Variants of a nanobody designed against a bacterial HicB family protein

Target, a bacterial HicB family protein: MLVKAEAYYDGKFWCARGIGADFFTQGRTLDELLRNAKEAAGLHFAGSRPRGKALTLLLLSETEVPRGKTAAG

Starting nanobody, numbered sequentially along the chain: EVQLLESGGGEVQPGGSLRLSCAASGFTISEYFMSWYRQAPGKQREWVSTITYDGRPFYAESVKGRFTISRDNAKNTLYLQMSSLRAEDTAVYYCAAYGYDDDSSPPKYYWGQGTLVTVKP

This is the structural model for those sequences.
């Protein structure tokens, strides 16, 4: 079963909001966010999860790719 | 000693509006994820809305377009403006703060006592 979440860094925390499922969680690092989002998704679907079906989390994030700094001039 | 105190609950007619407040003490609300949750009798506590560190609001689908989360950092207070209320919104509403006490601790929730919102038929 595929569960989707949007990830976003708010300047202090990574945040994850479920897409099509009403859960929200966070972490100080992306690894911690992923761990917390797996837990939140598992709890959200605990009563409705089909037997023998794995939960797969798709975490989507948009982030800027920094350009290299060069001397001003 | 983190403390969250909700207020503004009460009885309201269908289609009516209420503004909930959550006064925080013992911490600065702008440093935490501030959220509203609700729990109807016999039901699971469910997420309603969150405002993030950078002030961006998020909503559960069932309340989107009807509820507005906001905060006043000078008053250290979180708000939930509720409009177009209906019977299914009847619940105890909880203010929650979520974050880290330090870099090595797991995240934790702090919860208020709750404020009851009743939407009358």

All structures and shifts in binding described here are computed predictions, not measurements.

With F33→S in place in the binder's CDR1, predicted binding rises sharply. The phenylalanine lies against target D10, F13, C15, F24 and Q26, whereas serine touches only Q26. Binder P107 gains contact with target R28, while binder Y100 loses R28 and E32. The contacts do not explain the gain, though the ring may be too bulky here. This mutant becomes the template, the best design so far and the basis for the next change.

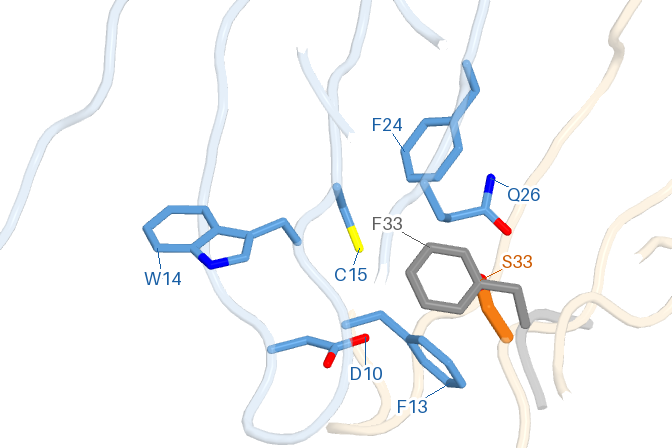
F33→S near target D10, F13, C15, F24 and Q26, with the old side chain gray, the new one orange and target residues blue. Each close-up shows one of several predicted models, with close polar atoms joined by dashes; the text counts only contacts that most of the models share.

The D54→S mutant, in CDR2, is expected to bind more weakly than the template. Serine stays against target D10 and removes a like-charge pairing, but gives up the hydrogen bond to target Y8. That loss may outweigh both the relief and a new backbone hydrogen bond from binder Y59 to target R17.

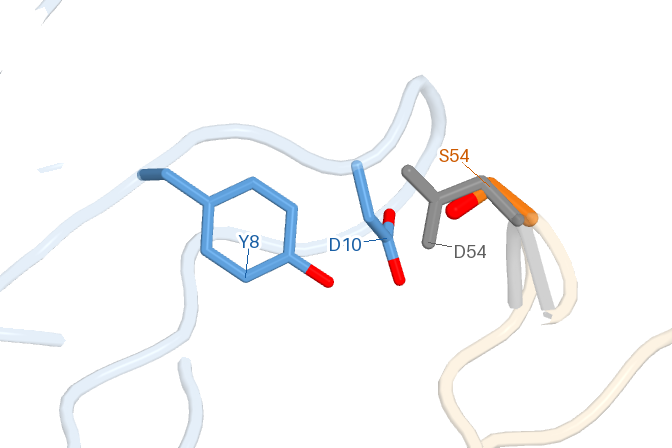
D54→S beside target Y8 and D10.

The modelled interface after D54→L is far less stable. Leucine cannot reproduce the aspartate's hydrogen bond to target Y8 and would put a hydrophobic group beside D10. The mutant cannot be placed reliably on the target, so this explanation is tentative. D54 stays.

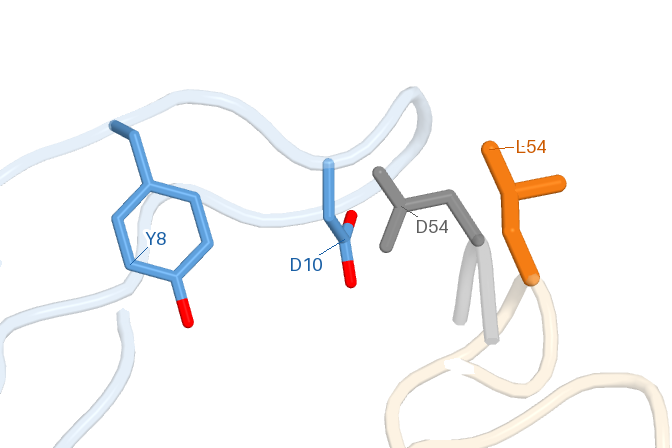
D54→L with target Y8 and D10.

With F58→E in CDR2, computed binding rises. Glutamate preserves the ring's contacts with target Y8, R17 and F24, and adds a hydrogen bond to Y8 and a salt bridge to R17. These probably outweigh the nearby negative charge of target E6 and the loosening of binder T52 from target Y8, C15 and F24. The template now carries S33 and E58.

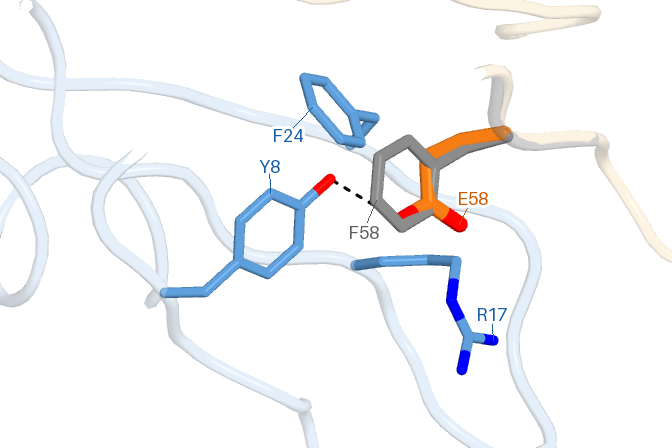
F58→E among target Y8, R17 and F24.

The D54→H mutant is predicted to bind on par with the template. Here D54 no longer bonds to target Y8, so there may be less to lose. Histidine maintains contact with target D10 without the like charge, and binder S33 and Y53 reach target F13, for no net benefit. The change is not kept.

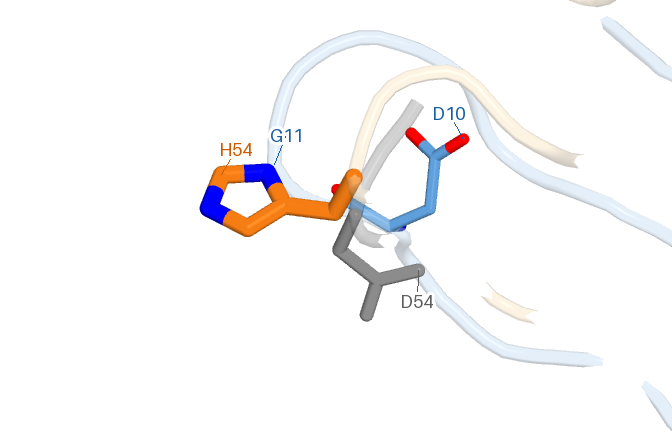
D54→H next to target D10 and G11.

After Y53→S in CDR2, the predicted interface is less stable. Serine retains the backbone hydrogen bond to target D10 and adds a side-chain one, but the ring's packing across D10, G11 and K12 disappears, as does the bond from binder Y109 to target Q26. Covering this target loop seems to matter more than extra hydrogen bonding.

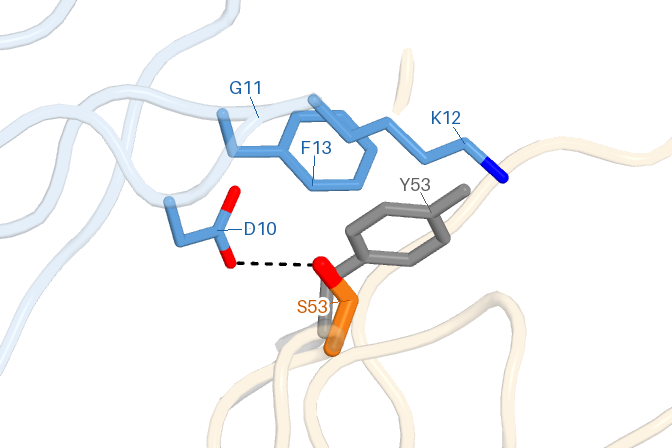
Y53→S by target D10, G11, K12 and F13.

With E31→T in CDR1, modelled binding stays level. Both residues hydrogen-bond to target K12 through the backbone, which probably makes the side chain secondary. The template keeps E31.

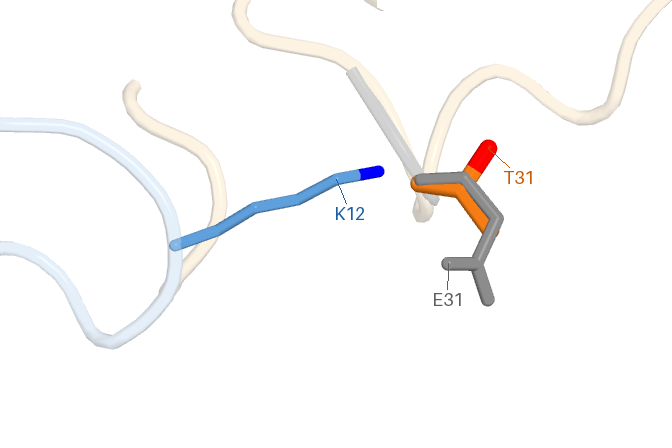
E31→T alongside target K12.

The T52→E mutant, in CDR2, is expected to bind much more weakly than the template. Like threonine, glutamate rests against target Y8 and D10, and it adds a hydrogen bond to Y8. However, it brings a negative charge close to D10, and binder E58 loses its packing with Y8. Repulsion and crowding are both plausible causes.

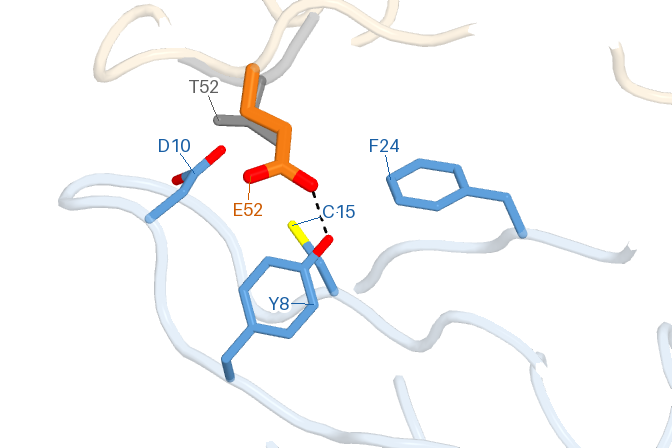
T52→E with target Y8, D10, C15 and F24.

The computed interface after Y98→N in CDR3 is about as stable as before. Asparagine keeps the tyrosine's contact with target Q26 but not F13, and binder Y100, P107 and Y109 also lose contacts. A new salt bridge between binder D101 and target R28 may compensate. Y98 is retained.

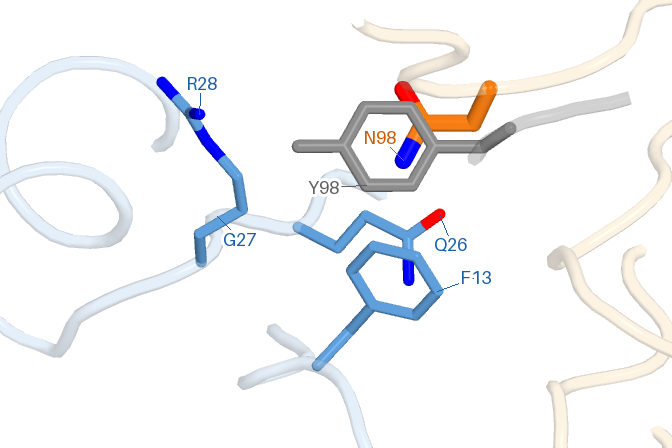
Y98→N near target F13, Q26, G27 and R28.

With S33→I in CDR1, predicted binding rises. The serine's hydrogen bond to target Q26 gives way to packing against F13 and Q26. Binder Y53 also reaches F13, and binder Y98 bonds to the backbone of target R28, although binder Y109 loses its bond to Q26. A medium-sized hydrophobic group may fill space that serine leaves empty and phenylalanine overfills. I33 joins E58 in the template.

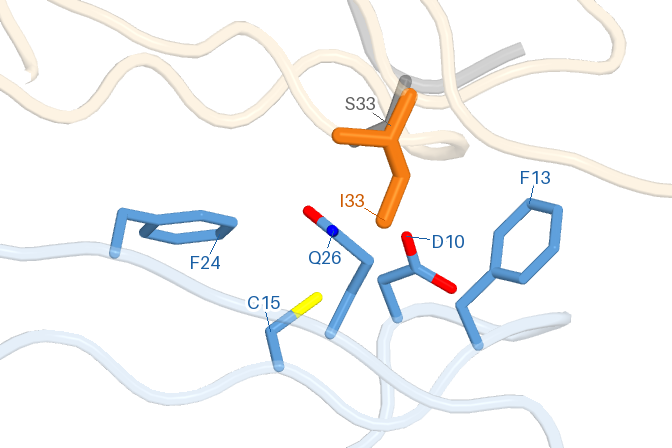
S33→I amid target D10, F13, C15, F24 and Q26.

The T50→L mutant, in CDR2, is predicted to bind far more weakly than the template. Threonine sits against target F24. Although leucine generally suits an aromatic neighbor, no dependable bound arrangement emerges, so there are no new contacts to interpret. Room may simply be limited.

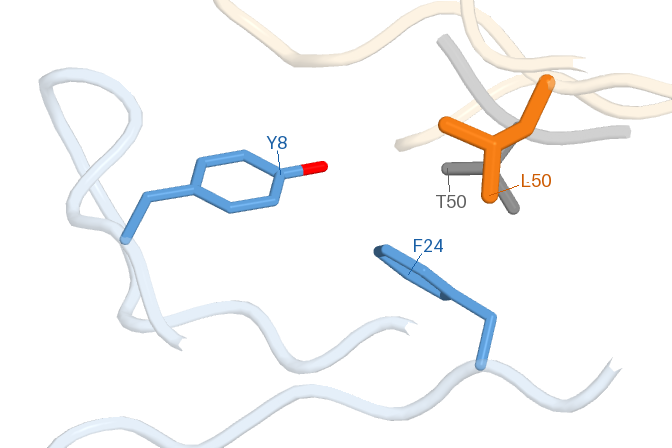
T50→L beside target Y8 and F24.

After T50→R, the modelled interface is much less stable. Arginine still meets target F24, but the binder shifts: its I33 leaves target F13 and Q26 for F24, and its E31 loses the backbone bond to target K12. New contacts from binder D54 and Y98 do not make up the difference. Together with the leucine result, this suggests that position 50 needs a small residue.

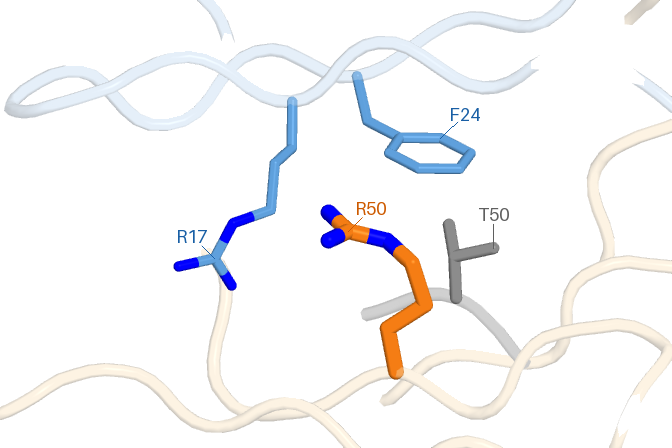
T50→R with target R17 and F24.

With D54→N in place, computed binding holds steady. Asparagine preserves the contact with target D10 while removing the negative charge. As with histidine, the result implies that repulsion at this position costs little. The template is unchanged.

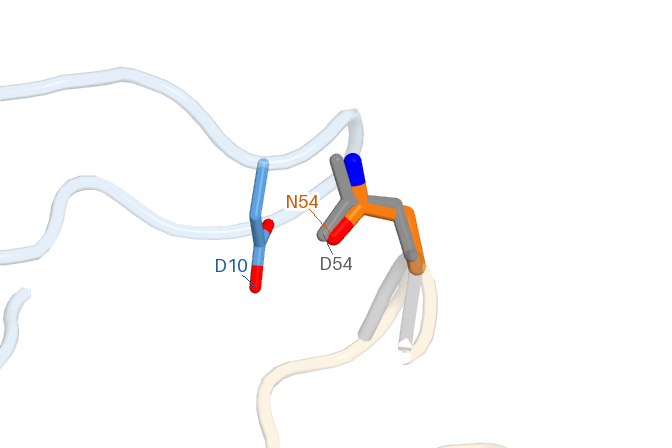
D54→N next to target D10.

The E58→F mutant, which restores the starting residue, is expected to bind more weakly than the template. Phenylalanine still touches target Y8, R17 and F24, but cannot form the hydrogen bond to Y8 or the salt bridge to R17. Binder R56 also loses its salt bridge with target E6. The preference for glutamate thus holds with either serine or isoleucine at binder position 33.

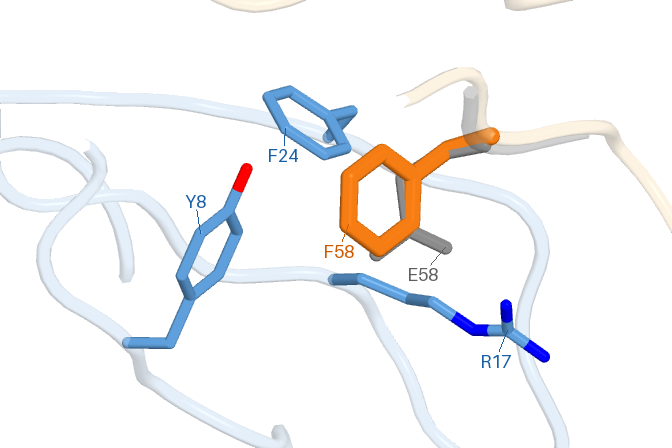
E58→F among target Y8, R17 and F24.

The predicted interface after Y53→N is less stable. Asparagine keeps contact with target D10 and K12 and adds a hydrogen bond to D10, but no longer reaches G11 or F13. Binder Y98 and S105 also lose their hydrogen bonds with target R28. As with serine, a smaller polar group appears unable to replace the ring.

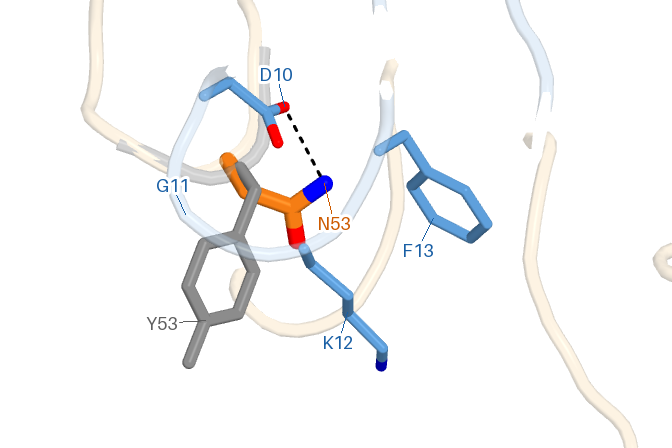
Y53→N by target D10, G11, K12 and F13.

With Y98→R, modelled binding falls. In this template the tyrosine lies along target F13, Q26 and G27 and hydrogen-bonds to E32 and the R28 backbone. Arginine stays against Q26 and bonds instead to target T25 and the Q26 backbone. This seems a poor exchange, even with binder Y100 taking up a bond to E32.

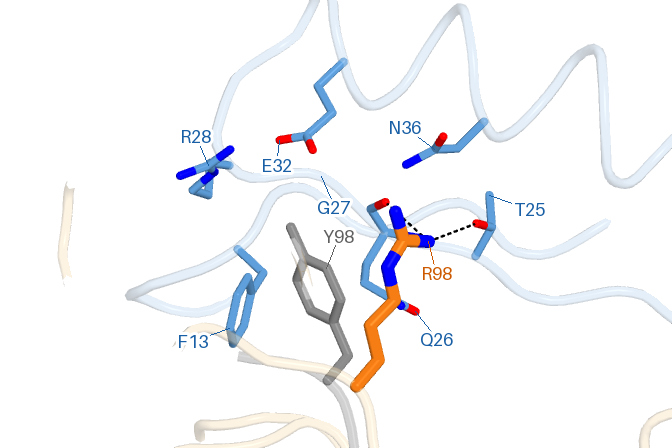
Y98→R near target F13, T25, Q26, R28 and E32.

The Y98→L mutant is predicted to show weaker binding than the template. Leucine retains only the contact with target Q26 and has no hydroxyl for bonding to R28 or E32. The earlier tolerance of asparagine may reflect the S33 template, in which the tyrosine lacks these bonds.

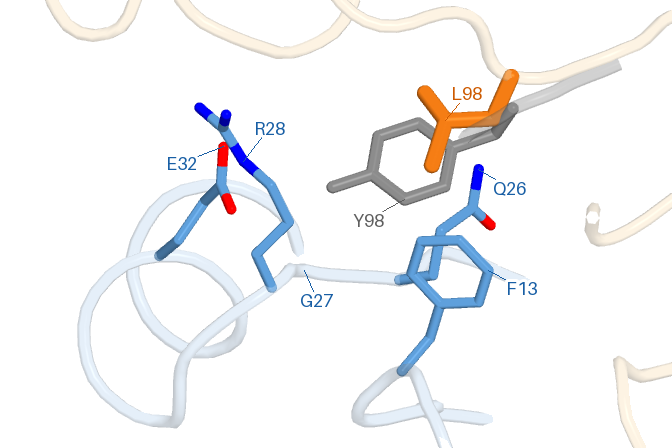
Y98→L with target F13, Q26, G27, R28 and E32.

After Y53→K, the computed interface is far less stable. The tyrosine spans target D10 through F13, whereas the lysine mutant's position on the target is too uncertain to assign contacts. Loss of the flat ring, perhaps with repulsion from target K12, could be responsible. Y53 stays.

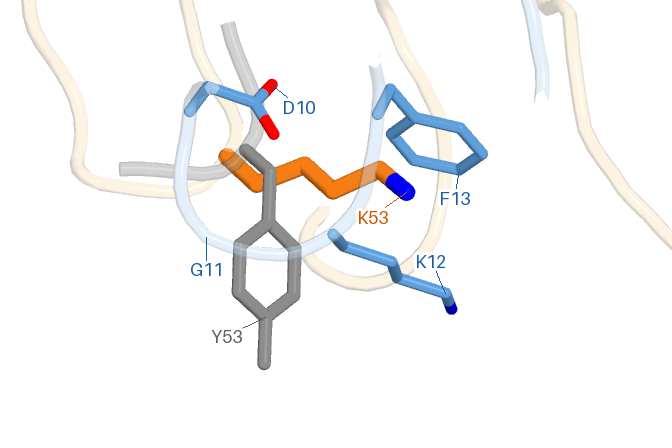
Y53→K laid onto the template's pose, with target D10, G11, K12 and F13.

The best design overall carries F33→I + F58→E relative to the start. Its interface is modelled with confidence, and its predicted binding is far stronger than that of the starting nanobody.

Final sequence: EVQLLESGGGEVQPGGSLRLSCAASGFTISEYIMSWYRQAPGKQREWVSTITYDGRPEYAESVKGRFTISRDNAKNTLYLQMSSLRAEDTAVYYCAAYGYDDDSSPPKYYWGQGTLVTVKP

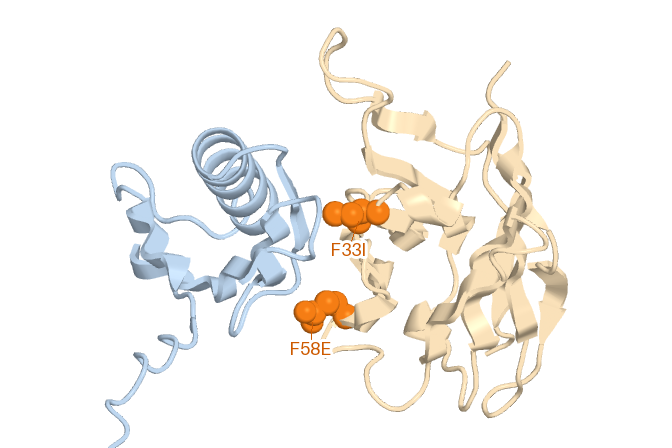
The whole final complex, with the target pale blue, the binder pale orange and the side chains that differ from the start as orange spheres.

Against this target, the predictions favor a medium-sized hydrophobic residue, isoleucine, at binder position 33 to meet target F13 and Q26, and glutamate at 58 to pair with target R17 and Y8. They favor tyrosine at 53 to cover the target's D10 to F13 loop and, alongside I33, tyrosine at 98 to combine packing with hydrogen bonds to target R28 and E32. Small threonines suit binder position 50, against target F24, and 52, against Y8 and D10. The binder's framework residues W47, A60 and E61 also engage the region around target D22, but are untested. Binder position 31 accepts threonine, and 54 accepts asparagine or histidine, without gain.

The predictions argue against phenylalanine at 33 or 58, larger side chains at 50, glutamate at 52, and serine or leucine at 54. They also disfavor giving up the ring at 53, even for an added hydrogen bond, or exchanging the one at 98 for arginine or leucine.